# Shaping a nanobody against a Deinococcus DinB family protein

The target, a DinB family protein from Deinococcus: MYSVTMTSTERPAEDPSRPYRIEPDTRHSPQIGALLEMLAYARLTTLQAVQGLSVEQLDATPPGFRNSIGMLLAHIAAVDRVYHWLSFGGRDPFTESIPEFDPYRSGLTMGAEGEPVRGRPLAWYLDELETSRGHTLATLAQRDDAWLASRLSVPGFDFPNHHWAWFHVMEDEVSHRGQIRLLRNIVAPKPAATAE

The starting nanobody (VHH): QVQLVESGGGVVQPGRSLRLSCAASGFIDDIDAMGWYRQAPGKQRELVAYIFVLDDTTRYADSVKGRFTISRDNSKNTMYLQMNSLKPEDTAVYYCARRNMGNIFAVYWGQGTQVTVSS

The predicted pose of the binder on its target:
């Protein structure tokens, strides 16, 4: 959980109901704080959806699906990184060559560009998600609501504001987590129920 | 899948005009912005102009304001760039682009058309 209780060496209390409350603490502007909590909840649901998957399950593309669970996880990490560049780097990885972004292009484009994302264990994807979110937490959490209301400054993509952009990072993850759940039902079906 | 084809490039003298066209084909859904970018030799691709589909709001790079006009034809799925008072600095490959903000975020590019302004 990314809640405001996740500071330095403190461990959050084990309250299973806590993720169902958006309760930013006073360290953040109210809208920034709420957004951080929403991002954390979406991430929690992603992590729950992929527990225990093998490499073969992560790589599978059943009939009717264009992307594997692994590719969708790589994509979620890449979207976090692209909006980090759009929000804090002043550059647009969708329209510019940015060598530091190249490792994320396969995920961003869902395999149209860059090296294929295959053959990776779940831990690799979880590390990519944590790393990309770490960049976000290092910068977004230090902004305020006035910045959040302001527009992106990237030419050709300055019609959104930062609030929409980071809401969209969450929205995109939730949408792809729905796709991941559908895929999981196919590649990791539950065992047949035992009659009672 | 969207395919974009630019046309109208060429070689012209300074002060003259060209009109670029960008025809789209394929499935075109949830496009929020359309635009023109250009790339001169040794430089990064830069925005020239864009038009926001919902309300036809236009934006231009400072270097082309007052000289270039972006427009679109709703009935023909075509975007245009009218380039007046061309300068040698406008020499570049011009690309049309369409930004899809729907289910899969993407920017679709044409193959490019060369514009050369020289005496």

The site combines helical residues, including target H75, Y83, L108, W164 and H168, with two loops, one carrying D92, F94 and T95, the other P155 to F159. Initially, binder CDR2 meets target D158 and F159, CDR3 reaches both loops and the W164 helix, and the framework rests on T95, P155 and G156.

Numbering is sequential along each chain, without an antibody scheme. All structures and binding outcomes here are computer predictions, not measurements.

## CDR3 beside the helices

How does the starting design respond to F105S?

The mutant is expected to be a stronger binder. Binder F105 lies against target W164 and H168, whereas serine hydrogen-bonds to the backbone of target L108. The framework also gains contacts with target T95 to S97 while leaving G156. A small polar group may suit this spot better than a ring. F105S enters the running best.

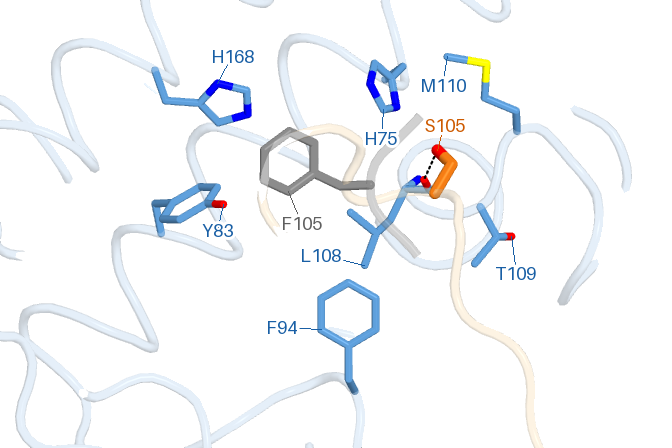
F105S near target H75, L108 and H168, with the old side chain gray, the new one orange and target residues blue. The close-ups each come from a single predicted structure, whose polar contacts are dashed; the text follows the consensus of the predictions, so the two can differ.

What follows from S105Y?

Predicted affinity drops steeply, so serine stays. Its hydrogen bond to target L108 gives way to a complex that cannot be placed reliably. Tyrosine also has a hydroxyl, but probably holds it too far out on too bulky a ring.

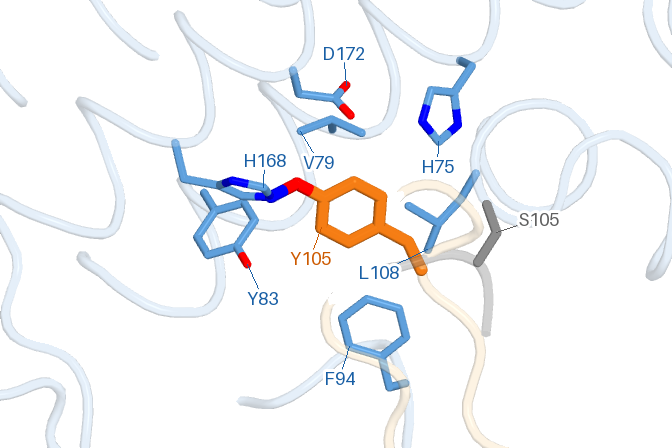
S105Y among target H75, Y83, L108 and H168.

## CDR2, CDR3 and the D158 loop

What does R59N do in CDR2?

It is expected to reduce affinity greatly and is dropped. Binder R59 forms a salt bridge with target D158, and the mutant has no dependable binding geometry. Asparagine is shorter and neutral, which suggests that arginine's charge, reach or both matter.

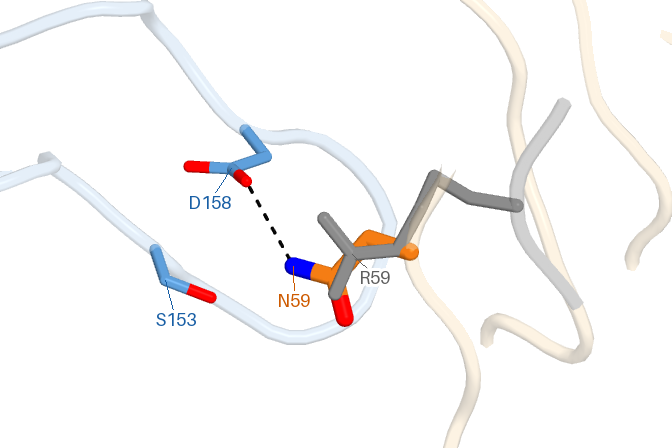
R59N beside target S153 and D158.

How do F52L, M101R and G102R fare together?

They rank far worse than the running best, with no trustworthy pose. Beforehand, binder F52 touches target F159, M101 lies against target F157 and F159, and G102 grazes target W164 and H168. Two arginines may be too large and charged for this aromatic patch, though no change is isolated.

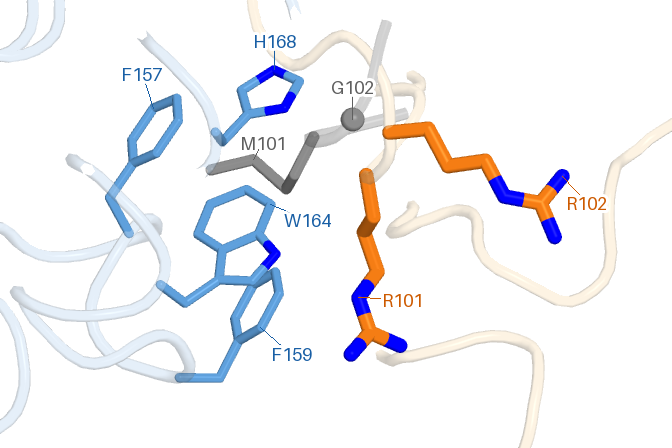
M101R and G102R laid onto the earlier pose, with target F157, F159, W164 and H168.

What about M101D with I104S?

The modelled interaction gets much weaker, and neither change is kept. In the running best, M101 covers target F157 and F159, while I104 nestles against target Y83, F94 and L108. The mutant's placement is uncertain, but short polar groups plausibly serve these hydrophobic surfaces poorly.

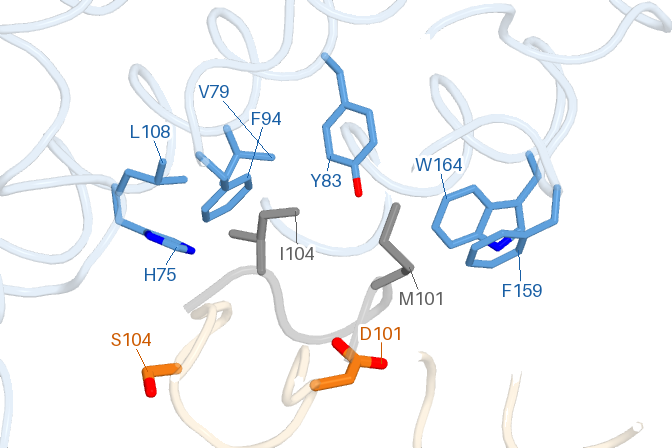
I104S and M101D laid onto the earlier pose, near target Y83, F94, F159 and W164.

Where does Y50F plus G102L rank?

Far worse than the running best, and without a credible pose. Binder Y50 contacts target G156 and F159 and hydrogen-bonds to D158. Phenylalanine lacks its hydroxyl, while leucine adds bulk where binder G102 skims target W164 and H168. Either could be responsible.

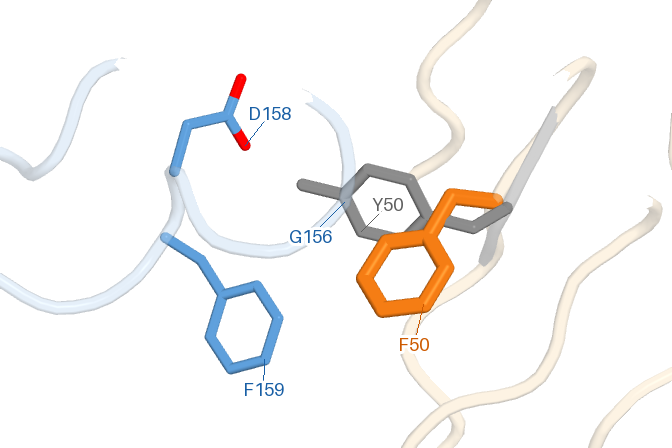
Y50F laid onto the earlier pose, beside target G156, D158 and F159.

And if I104M accompanies Y50F and G102L?

This too is expected to be a much weaker binder than the running best. Flexible methionine replaces the isoleucine that meets target Y83, F94 and L108, and no reliable pose emerges. Since the other two changes already fare badly, little is learned about methionine itself.

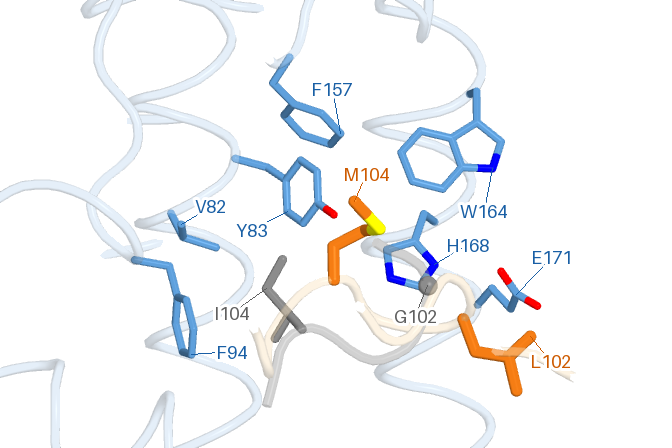
I104M and G102L with target Y83, F94, W164 and H168.

What comes of R59Y with S105I?

The pair is expected to reduce affinity sharply and is set aside. It removes both the charge that pairs with target D158 and the hydroxyl that bonds to target L108. Both losses may count, but the new contacts cannot be determined.

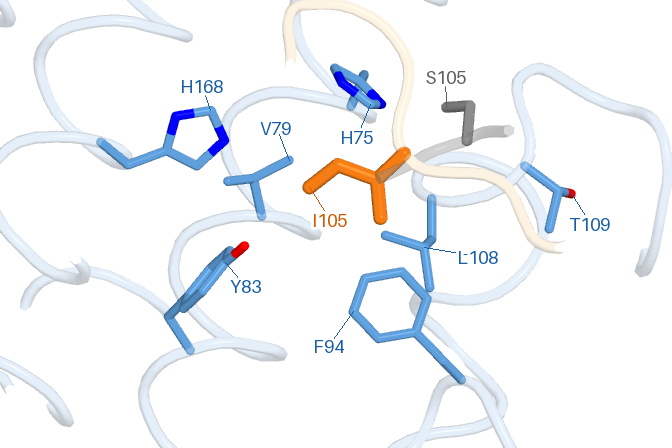
S105I amid target H75, Y83, L108 and H168.

## Around the target's aromatic residues

How does F52L perform alongside V107F?

The mutant ranks better and becomes the running best. Binder L52 retains the contact with target F159, and F107 that with target F94, where a ring may offer broader packing. Elsewhere, binder L47 gains target G156 and M101 gains target W164, while some framework contact with target T95 and S97 lapses. Credit cannot be divided, but leucine's acceptance here points to the arginines as the earlier F52L mutant's problem.

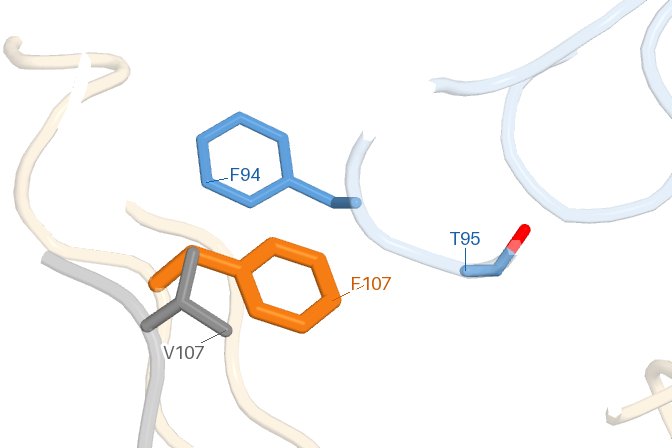
V107F next to target F94 and T95.

What is the effect of I31D, M101V and S105E?

Together they are expected to enhance affinity, and all join the running best. Binder position 31 has no lasting target contact before or after. V101 keeps methionine's partners, target F157, F159 and W164, with a more compact side chain. E105 rests against target H75 and L108, to which serine hydrogen-bonds in the preceding design.

Nearby, the binder's G102 backbone gains a hydrogen bond to target H168, I104 reaches target F157, and F107 reaches target T95. CDR3 may be seating more closely, though no single change can be credited.

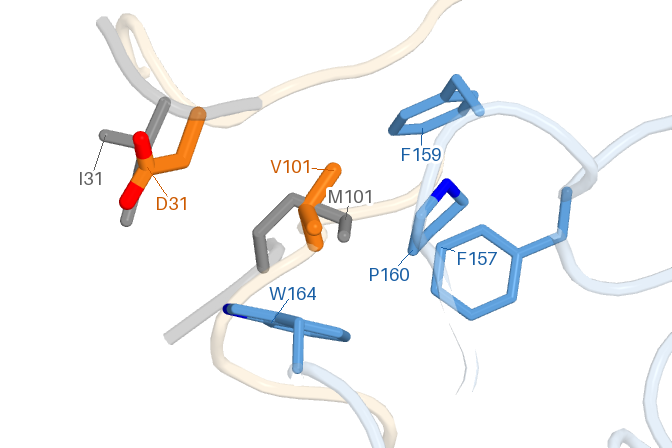
M101V and I31D, with target F157, F159 and W164.

Does I104L make a difference?

Yes, the modelled interaction gets weaker, and isoleucine remains. Leucine keeps target Y83 and F94 but trades V82 and F157 for V79 and L108. Binder G102 also loses its bond to target H168, and E105 leaves target H75. As the two residues are isomers, the branching pattern seems to matter.

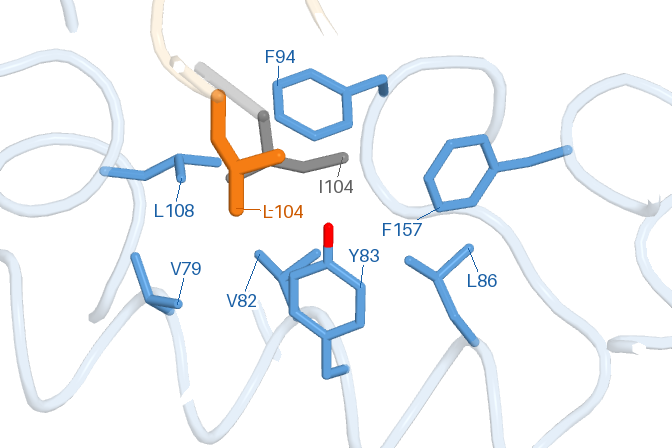
I104L surrounded by target V79, V82, Y83, F94, L108 and F157.

## The middle of CDR2

How does L54I compare?

It ranks about the same and is not adopted. Neither side chain touches the target consistently, which probably explains why branching matters little here.

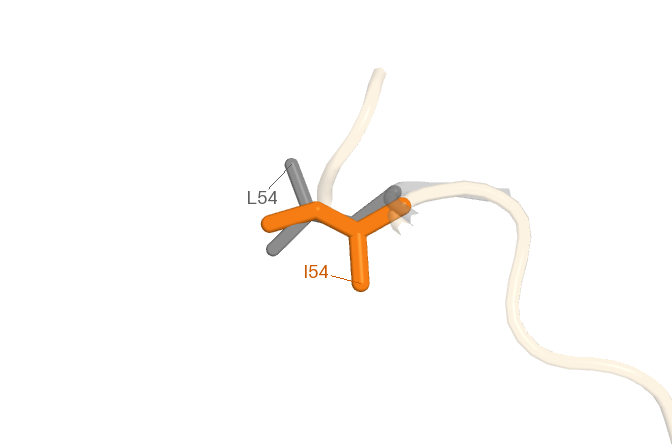
L54I, with no target residue near enough to draw.

What happens with T57S?

Expected affinity is essentially unchanged, and the running best keeps threonine. Neither residue has a stable target partner, so the missing methyl group apparently costs nothing.

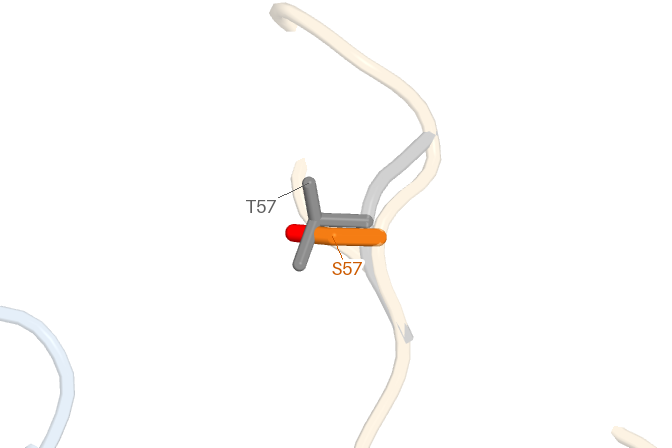
T57S, with no target residue within drawing range.

## Across both loops and the helices

What do Y50N and F107I bring?

A mutant expected to be a far weaker binder, which is discarded. Binder N50 hydrogen-bonds to the backbone of target G156, but lacks tyrosine's packing on G156 and F159 and its bond to D158. Binder I107 holds target F94 but not T95. Binder R99 gains target F94, apparently too little to offset the loss of two rings.

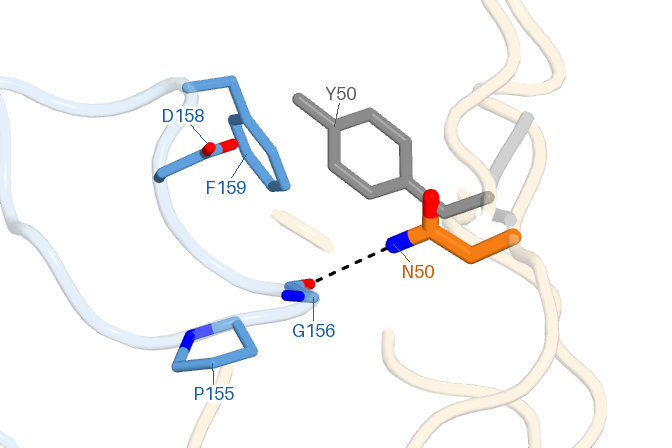
Y50N facing target P155, G156, D158 and F159.

What if L52F is paired with I104L?

The mutant ranks worse, leaving the running best intact. The pose shifts, although binder F52 still meets target F159. Binder L104 keeps target Y83, adding a backbone hydrogen bond, but exchanges V82, F94 and F157 for L86 and W164. Binder L47 leaves target P155 and G156. Because I104L alone also ranks worse, the part played by L52F is unclear.

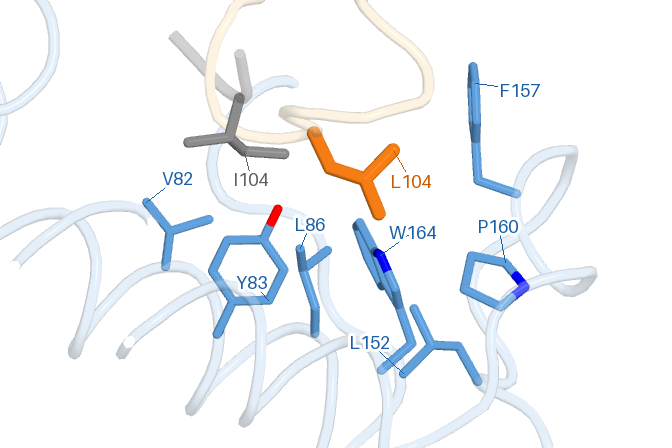
I104L with target V82, Y83, L86, F157 and W164.

How does the interface take I104Y with F107L?

The modelled interaction becomes far weaker, and both are rejected. Binder Y104 has no persistent contact, giving up target V82, Y83, F94 and F157, perhaps because its ring cannot fit among them. L107 retains only target F94. Binder E105 moves from target H75 to bond with Y83 and H168, and G102 loses its hydrogen bond.

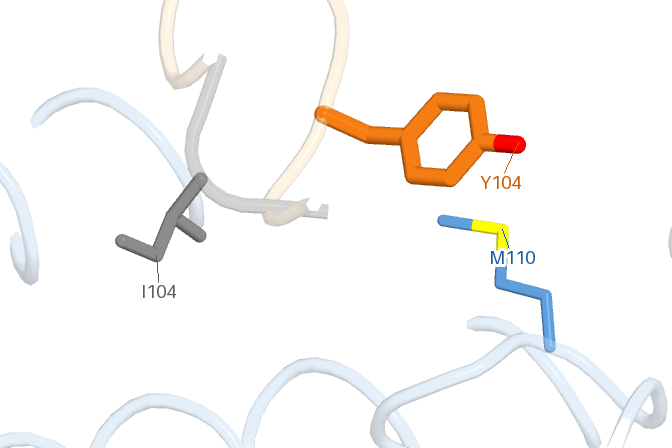
I104Y near target M110, with the old binder laid onto the new pose.

What results from Y50H, R59W and G102Y?

They are expected to reduce affinity severely and are not carried forward. They replace both binder side chains bonded to target D158 and put a ring where glycine's backbone bonds to target H168. Without a dependable pose, the cause remains open.

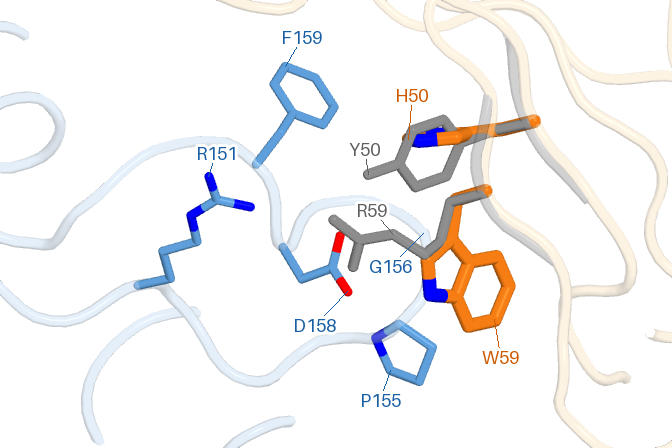
Y50H and R59W laid onto the earlier pose, near target R151, G156, D158 and F159.

## The whole interface

The overall best carries I31D, F52L, M101V, F105E and V107F. It ranks far better than the start, and its interface is predicted with confidence.

Its sequence: QVQLVESGGGVVQPGRSLRLSCAASGFIDDDDAMGWYRQAPGKQRELVAYILVLDDTTRYADSVKGRFTISRDNSKNTMYLQMNSLKPEDTAVYYCARRNVGNIEAFYWGQGTQVTVSS

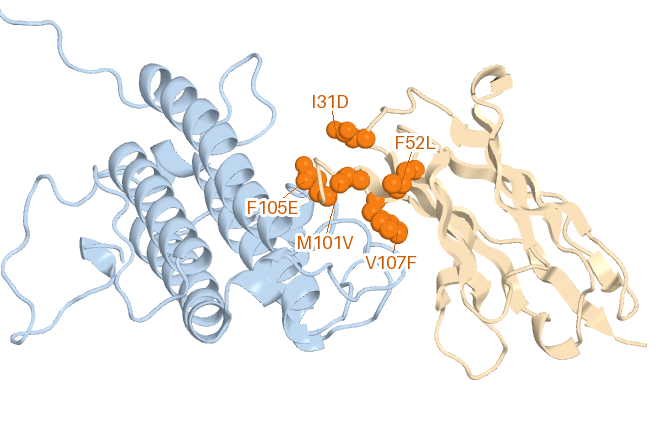
The final complex, with the target pale blue, the binder pale orange and side chains that differ from the start as orange spheres.

At target D158, the predictions favor binder R59 for its salt bridge and Y50 for its hydrogen bond and neighboring ring packing, though Y50 is only ever changed in combination. Over the target's aromatic residues they favor hydrophobic side chains of fitting shape: binder L52 on target F159, V101 on F157, F159 and W164, I104 among V82, Y83, F94 and F157, and F107 on F94 and T95. Beside the helices they favor glycine at binder 102 and a polar, non-aromatic residue, serine or glutamate, at 105.

The predictions argue against rings at binder 105, leucine at 104 and giving up R59. On the less direct evidence of combined changes, they also discourage charge at 101, bulk at 102, and serine or tyrosine at 104. Conservative changes at 54 and 57, which lack steady contacts, make little predicted difference.